Biochemist: What surface does this nanobody cover on its target, a RiboL-PSP-HEPN domain-containing protein from the Terrabacteria group?

The target: MSAPLLSLDAENSQRLINQTLAAHREMIDALSLSDSRARRLAAVNVADREQLQRQATLVRFLSITESFCTERLLIEMEKAMAATSHPGAQVMWEDSHDRAIGTWDSLKQTYKSWLGVDPKLWETLLILAKARNAVAHGYGQLTWKQQRDPNKRRTMEGNFRKFGITMDGTRVVLAEKSIDDSADVCHTFIRSLDEALRIRS

The starting nanobody: EVQLVESGGGLVQPGGSLRLSCAASDYTLSTLLVGWYRQAPGKGREFVAAIFLFDVTGYADSVKGRFTISRDNSKNTVYLQMNSLRAEDTAVYYCAAVNFRYGANTYWGQGTQVTVSS

Predicted structure:
């Protein structure tokens, strides 16, 4: 049997993205059918329910991708710590690993600067992570921190439009394009990271 | 290959201070685990202090509160500030760096003598 193109962890992560997308599409279809029925009864909240589903799906995509990214970092750093004769390395890593995995920027810095691993699409994932932060931490709206600097806000909103993400005031509005594009970005990133780790070893 | 050069050692009275420097010309120290070790005559090499990613630092119990490790990325240099020096701090001090990009190899400097004597 030939070796797989992806590691087992990457294959599992790709499968979870695909399952999440399929379940999402089924739910959107079911809500659209409910919308047809609800027009005669109470249709006011169907668009809101579709937004909640899109929000949940975006959050799930980023969670799967983050889990893969952080777990692989921890595995690689533990190998590196075990391989070194530097007596303080284990303690230093224990004191620093939460910071290394705490944000997308920290993950990128640790992978790129310390391991020499540079997968594609870090900046693209940062855009999606900002949208996820509004969804998860701003209750569907830009957080206060995201609103503070008008120039940074305009840049962020411009980047959002590349994913079909629009603004209603401070409310972040996702489209199905947003979900489809996010899935593609997560798939590409997971494959790119997995390949970069394989080439490193 | 990482080449490390220590400096700043010397003779000092008990209670005095010295600052050791570790510099590299061929590699960026901010992407390495950098540490200081010391070896007194007839003893094994002992860990003193290290600085790691996000400037997380660690110290041997015998030097906590007296020694401070720091990094100046603009000069590609790691420092060990040694205060309240004691006779038992007398040793050759070595800088060491670990590069995780290439199999976690450890690179050692040549050492600098610190002597604490009245």
């Amino acid at each position: 049997m030939s070796a797989p193109l992806l590691s087992l962890d990457a294959e599992n992560s790709q499968r979870l993205i695909n399952q999440t997308l399929a379940a999402h599409r089924e739910m959107i279809d079911a809500l659209s059918l409910s919308d047809s029925r609800a027009r005669r009864l109470a249709a006011v909240n169907v668009a809101d329910r579709e937004q909640l589903q899109r929000q949940a799906t975006l959050v799930r995509f980023l969670s799967i991708t983050e889990s893969f990214c952080t777990e692989r970092l921890l595995i690689e750093m533990e190998k590196a710590m075990a391989a070194t004769s530097h007596p303080g390395a284990q303690v230093m890593w224990e004191d620093s690993h939460d910071r290394a995995i705490g944000t997308w920027d920290s993950l990128k810095q640790t992978y790129k600067s310390w391991l020499g691993v540079d997968p594609k699409l870090w900046e693209t994932l940062l855009i999606l992570a900002k949208a996820r932060n509004a969804v998860a931490h701003g209750y569907g709206q830009l957080t206060w921190k995201q609103q503070r600097d008008p120039n940074k806000r305009r840049t962020m909103e411009g980047n959002f439009r590349k994913f079909g993400i629009t603004m209603d005031g401070t409310r972040v509005v996702l489209a199905e394009k947003s979900i489809d594009d996010s899935a593609d970005v997560c798939h590409t990133f997971i494959r790119s990271l997995d390949e970069a780790l394989r080439i490193r070893s | 290959e990482v080449q490390l050069v220590e400096s700043g050692g010397g003779l000092v009275q008990p209670g005095g201070s010295l600052r050791l420097s570790c510099a590299a010309s061929d590699y960026t120290l901010s992407t390495l685990l950098v540490g200081w070790y010391r070896q007194a005559p007839g003893k094994g090499r002992e860990f003193v202090a290290a600085i790691f990613l996000f400037d997380v630092t660690g110290y041997a119990d015998s030097v906590k509160g007296r020694f401070t490790i720091s990094r100046d990325n603009s000069k590609n240099t790691v420092y060990l500030q040694m205060n309240s020096l004691r006779a038992e701090d007398t040793a050759v001090y070595y800088c060491a760096a670990v590069n995780f990009r290439y199999g976690a190899n450890t690179y050692w400097g040549q050492g600098t003598q610190v002597t604490v004597s009245s």

Structural biologist: A mostly helical patch. The nanobody's CDR2 lies against the target's Met92, Trp93, Ser96 and Trp114, CDR3 reaches target Ala80 and Met81, and framework residues meet a target loop bearing His86 and Pro87. Numbering is sequential along each chain, without an antibody scheme. Every structure and binding outcome here is computed, not measured.

Biochemist: Would a Phe54Thr variant outcompete the starting nanobody?

Structural biologist: No, it would plausibly lose by a wide margin. Phe54 in CDR2 rests against the target's Arg99, Ala100, Ser106 and Gln109. The variant cannot be placed reliably, perhaps because a small polar side chain cannot replace that broad ring. The starting design remains the parent sequence, the one each step must beat.

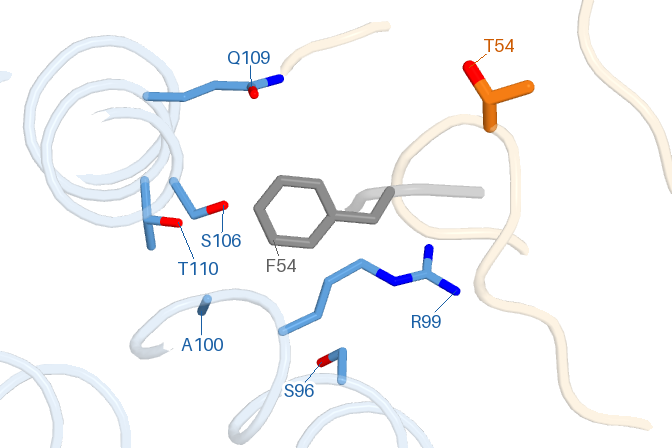
Phe54Thr laid onto the earlier pose near target Arg99, Ala100 and Gln109, with the old side chain gray, the new one orange and target residues blue. Dashes in these pictures mark polar contacts in a single prediction; some don't hold up in repeat predictions, and the text doesn't count them.

Biochemist: Suppose Phe52Leu/Val56Glu is introduced. What happens to binding?

Structural biologist: It probably weakens. In CDR2, Phe52 contacts the target's Met92, Trp93, Ser96 and Trp114, and Val56 touches target Asp95 and Ser96. No dependable pose emerges for the variant. Losing the ring could hurt, as could putting a negative charge beside an aspartate, but the two cannot be separated.

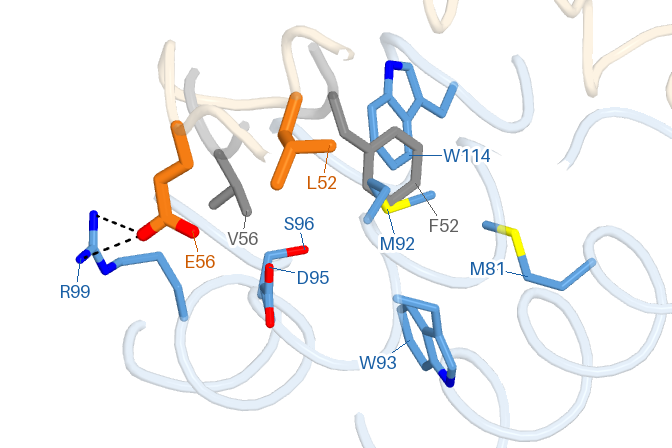
Phe52Leu/Val56Glu near target Met92, Trp93, Asp95 and Trp114.

Biochemist: How would you characterise Leu53Met?

Structural biologist: Greatly improved predicted binding, and it becomes the parent sequence. Both side chains at this CDR2 position touch the target's Trp93, Ser96 and Trp114, so the contacts alone don't explain the gain. Flexible methionine, whose sulfur pairs well with aromatic rings, may fit the tryptophans better.

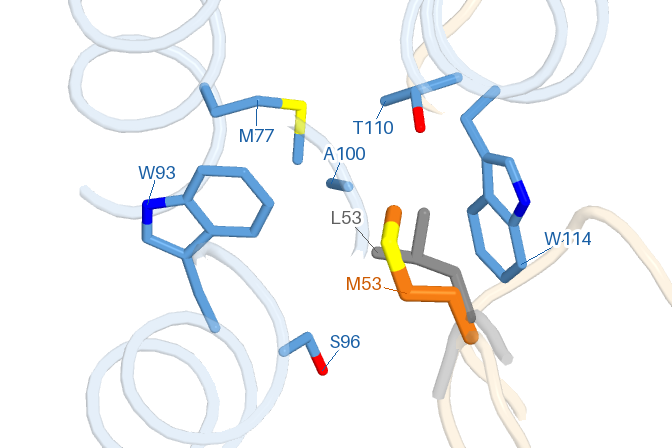
Leu53Met with target Trp93, Ser96 and Trp114.

Biochemist: Following Leu33Lys, how does the binder compare with the parent sequence?

Structural biologist: It is predicted to bind far worse. Leu33 in CDR1 nestles against the target's His86 and Met92. Lysine hydrogen-bonds to target Thr84 and His86 but leaves Met92, and the binder's Tyr37 loses its hydrogen bond to His86. The new bonds apparently cannot pay for placing a charge in a nonpolar spot.

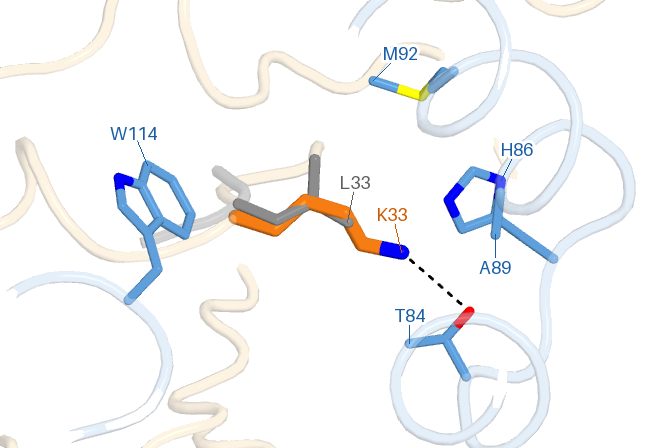
Leu33Lys with target Thr84, His86 and Met92.

Biochemist: Would Tyr102Leu beat the parent sequence?

Structural biologist: Plausibly not; they look evenly matched, so the parent stays. Tyr102 in CDR3 only grazes the target's Arg200, and leucine makes no lasting contact. There seems little here to lose.

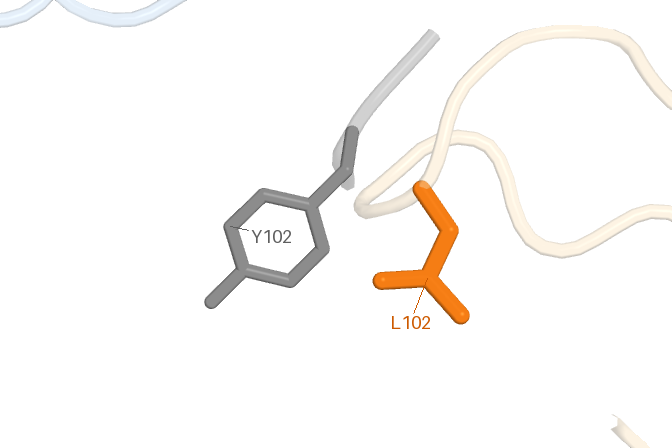
Tyr102Leu, with no target residue close enough to draw.

Biochemist: What would Thr31Tyr do to binding?

Structural biologist: It would likely improve, and this becomes the parent sequence. Thr31 in CDR1 touches only the target's Ser113. Tyrosine keeps that contact, reaches target Trp114 and Gln109, and hydrogen-bonds to the glutamine. Its longer reach may account for the gain.

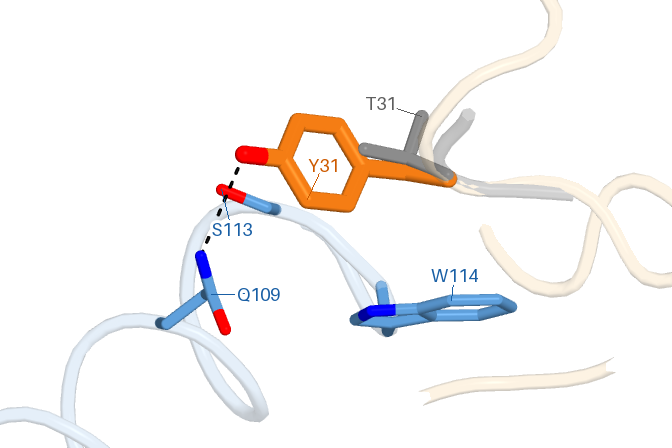
Thr31Tyr with target Gln109, Ser113 and Trp114.

Biochemist: What is the outcome of Gly35Tyr/Tyr102Gly?

Structural biologist: Improved binding in the prediction, so both are carried forward. Gly35 in CDR1 scarcely meets the target's His86, whereas tyrosine lies against His86 and Pro87 and hydrogen-bonds to the proline's backbone. Binder position 102 has no stable contact before or after. Filling space beside the target loop is an attractive explanation, though this step cannot divide the credit.

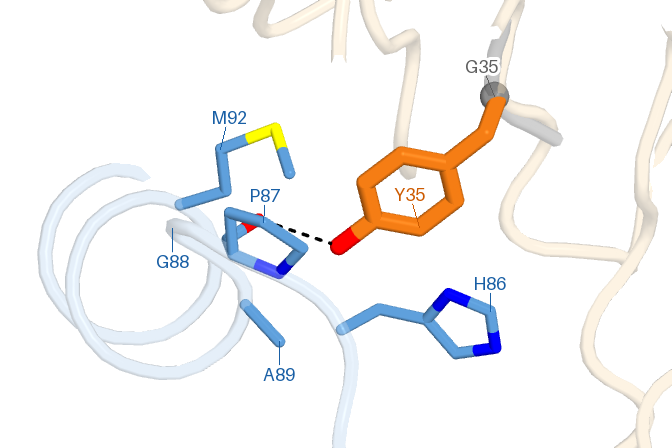
Gly35Tyr beside target His86 and Pro87.

Biochemist: After the reversion Tyr31Thr, how does the binder compare?

Structural biologist: It is expected to bind comparably, and Tyr31 stays. Threonine gives up the target's Gln109 and Trp114, keeping only Ser113. The contacts don't explain why tyrosine helps earlier yet is dispensable now; possibly the newer substitutions make it redundant.

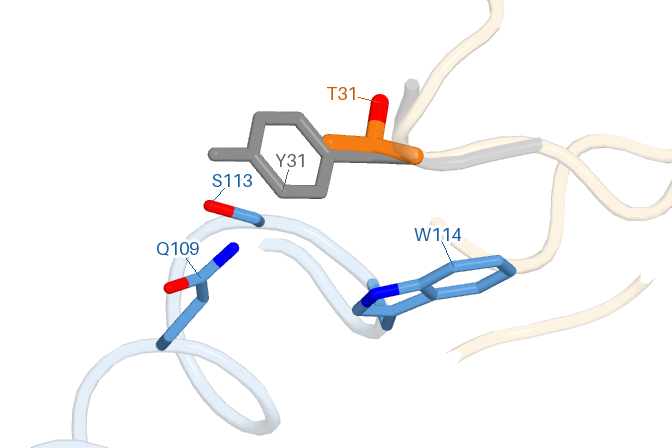
Tyr31Thr with target Gln109, Ser113 and Trp114.

Biochemist: Would Tyr31Asn outcompete the parent sequence?

Structural biologist: Probably not; the two are modelled as about level, and the parent is kept. Like threonine, asparagine touches just the target's Ser113. The hydrogen bond to target Gln109 again looks optional in this background.

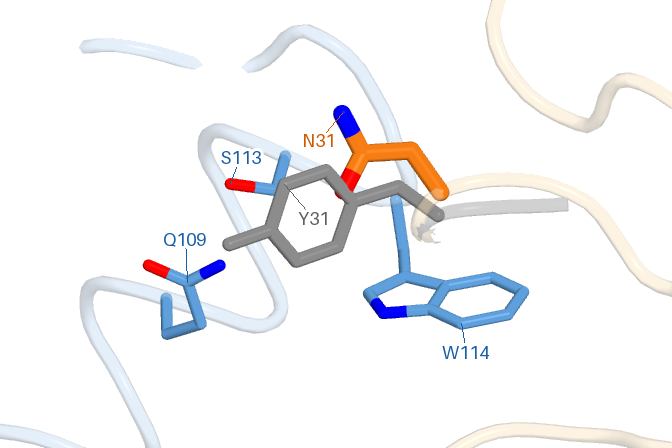
Tyr31Asn with target Gln109, Ser113 and Trp114.

Biochemist: Suppose Val98Pro goes in. What happens?

Structural biologist: Binding probably weakens sharply. Val98, near the start of CDR3, touches the target's His86, and so does proline. Elsewhere contacts shift, with the binder's Ala104 leaving target Ala83. Proline lacks a backbone NH and restricts the chain, so it may distort the base of the loop.

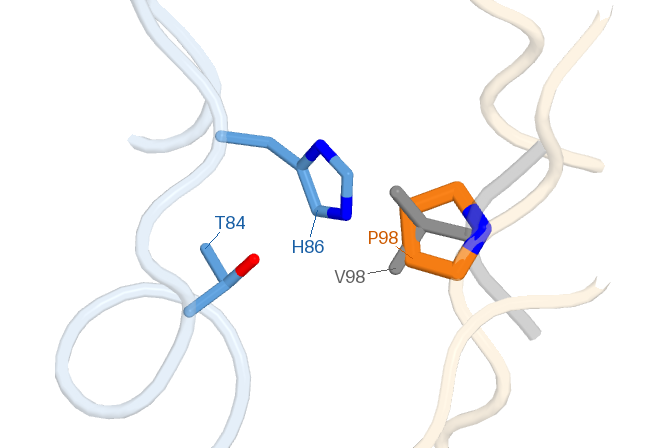
Val98Pro with target Thr84 and His86.

Biochemist: How would you describe Gly103Ala?

Structural biologist: Essentially unchanged predicted binding, so glycine stays. Gly103 in CDR3 merely brushes the target's Arg200, and alanine finds no regular partner. The extra methyl seems to sit outside the interface.

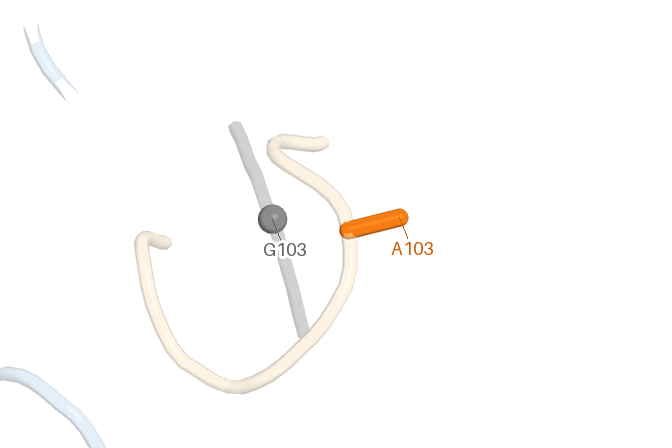
Gly103Ala, with no target residue within drawing range.

Biochemist: Following Leu33Tyr/Phe54Ile, where does the binder stand?

Structural biologist: Far below the parent sequence in predicted binding. In the parent, Leu33 contacts the target's Met92, and Phe54 covers target Ser96, Arg99 and Ala100. The variant has no trustworthy pose. Tyrosine might crowd its site, or isoleucine might cover too little; either or both could be responsible.

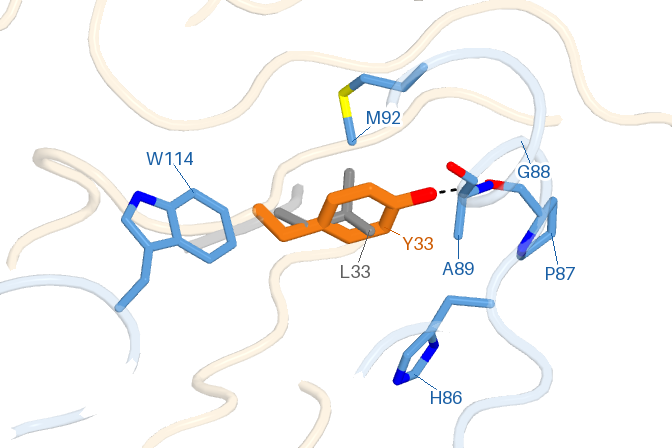
Leu33Tyr near target His86, Ala89 and Met92.

Biochemist: Would Val98Met win against the parent sequence?

Structural biologist: No, it would plausibly lose heavily. The side chain trades the target's His86 for Thr84. Meanwhile the binder's Tyr35 loses its hold on target Pro87, and its Tyr37 no longer hydrogen-bonds to His86. The longer side chain seems to disturb the fit around that loop. Taken with proline, this suggests that valine suits both the space and the backbone.

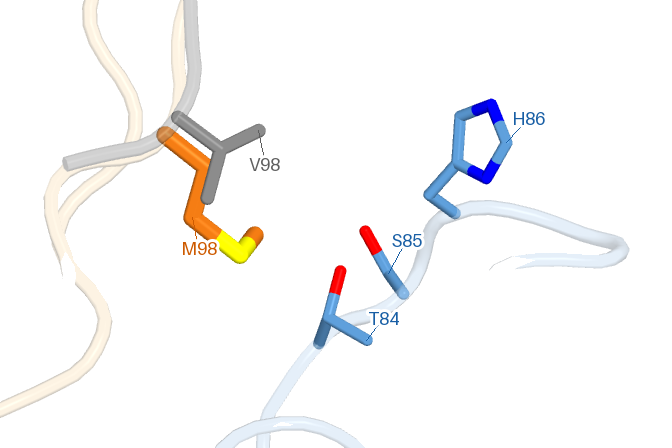
Val98Met with target Thr84, Ser85 and His86.

Biochemist: What happens if Tyr35Gly is introduced?

Structural biologist: Binding probably weakens. Glycine forfeits the packing on the target's His86 and Pro87, along with the backbone hydrogen bond. The binder's Val98 and Thr106 also lose His86, although its Leu33 and Phe47 pick it up. Since Gly102 is still present, this isolates Tyr35 as a contributor to the earlier pair's gain.

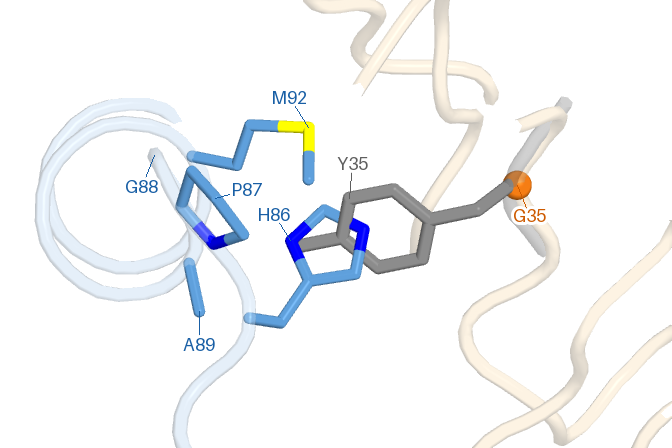
Tyr35Gly beside target His86 and Pro87.

Biochemist: Characterise the outcome of Gly103Ile.

Structural biologist: Little change in modelled binding, and the parent sequence stands. Glycine's faint touch on the target's Arg200 gives way to no consistent contact. As with alanine, the binder's Ala104 slips off target Ala83 at no evident cost. Even a bulky side chain appears to be tolerated here.

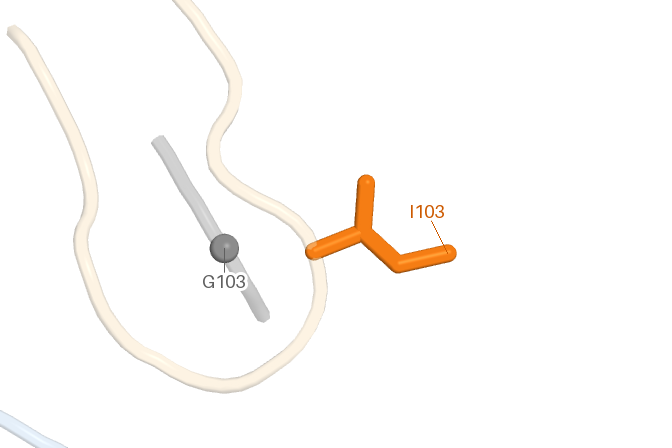
Gly103Ile, with no target residue near enough to show.

Biochemist: With Tyr31Thr/Met53Leu, how does the binder compare?

Structural biologist: It is predicted to bind worse. Thr31 again keeps only the target's Ser113, while Leu53 holds target Ser96 and Trp114 but loses Trp93. Tyr31Thr alone makes little difference, so the loss of methionine is the likelier cause, in keeping with the earlier gain from Leu53Met.

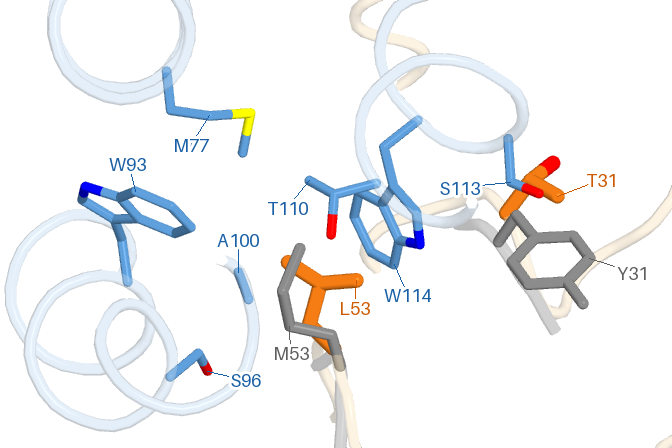
Tyr31Thr/Met53Leu with target Trp93, Ser96, Ser113 and Trp114.

Biochemist: Would Phe52Ser outcompete the parent sequence?

Structural biologist: No, it would plausibly fall far behind. Phe52 sits against the target's Met92, Trp93 and Trp114. Serine keeps Met92 and hydrogen-bonds to target Ser96, but reaches neither tryptophan. A hydrogen bond seems a poor exchange for burying a ring among nonpolar side chains.

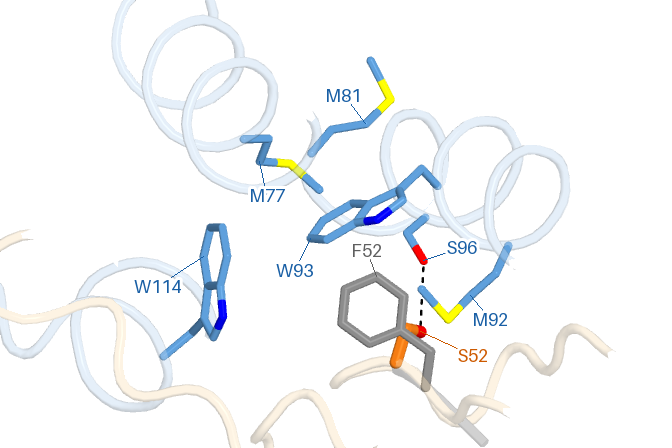
Phe52Ser with target Met92, Trp93, Ser96 and Trp114.

Biochemist: Suppose the substitution is Phe52Ala. What then?

Structural biologist: Binding likely weakens a great deal. Alanine still touches the target's Met92 and Trp114 but not Trp93, and the binder's neighbouring Met53 loses target Trp93 and Ser96. Being nonpolar is apparently not enough. The ring probably fills the site and helps position the methionine.

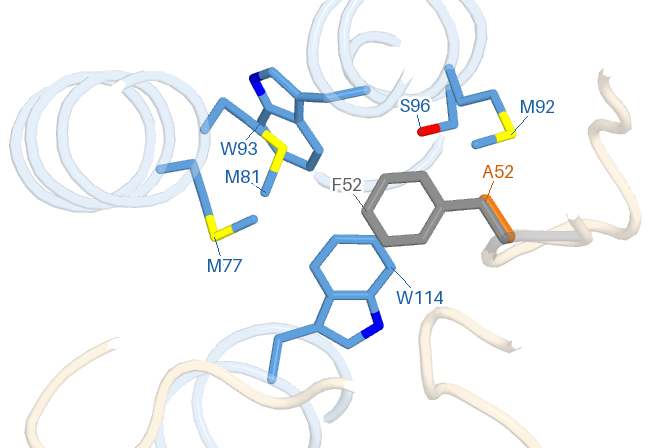
Phe52Ala with target Met92, Trp93 and Trp114.

Biochemist: Which design comes out best overall?

Structural biologist: The one carrying Thr31Tyr/Gly35Tyr/Leu53Met/Tyr102Gly. It is predicted to bind far better than the starting nanobody, with a confidently modelled interface.

Its sequence: EVQLVESGGGLVQPGGSLRLSCAASDYTLSYLLVYWYRQAPGKGREFVAAIFMFDVTGYADSVKGRFTISRDNSKNTVYLQMNSLRAEDTAVYYCAAVNFRGGANTYWGQGTQVTVSS

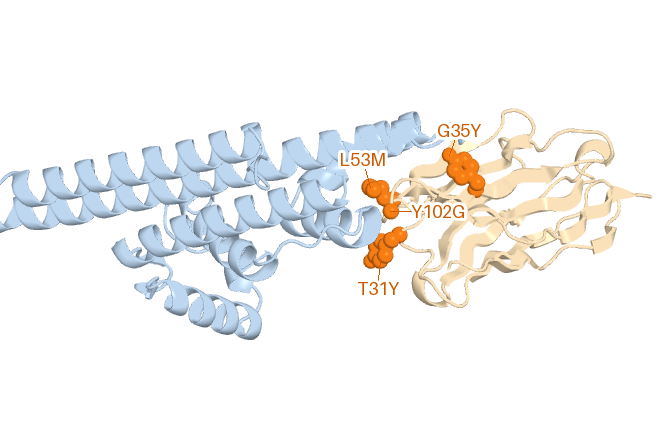
The whole final complex, with the target pale blue, the binder pale orange and the side chains that differ from the start as orange spheres.

Biochemist: So what does this target want from a binder?

Structural biologist: The predictions favor nonpolar bulk against its Met92, Trp93 and Trp114, supplied by the binder's aromatic Phe52 and flexible Met53, with Leu33 alongside. They favor keeping the Phe54 ring over target Arg99 and Ala100. At the target's His86 and Pro87, they favor the binder's Tyr35, which both packs and hydrogen-bonds, and a compact Val98. The binder's Tyr37, Phe100 and Arg101 also make contacts, but no step tests them.

Binder position 31 accepts tyrosine, threonine or asparagine in the final background, and positions 102 and 103 seem permissive. The things to avoid are small residues at binder position 52, threonine at 54, lysine at 33, glycine at 35, and proline or methionine at 98. At positions 33 and 52, a new hydrogen bond does not make up for lost nonpolar packing in these models.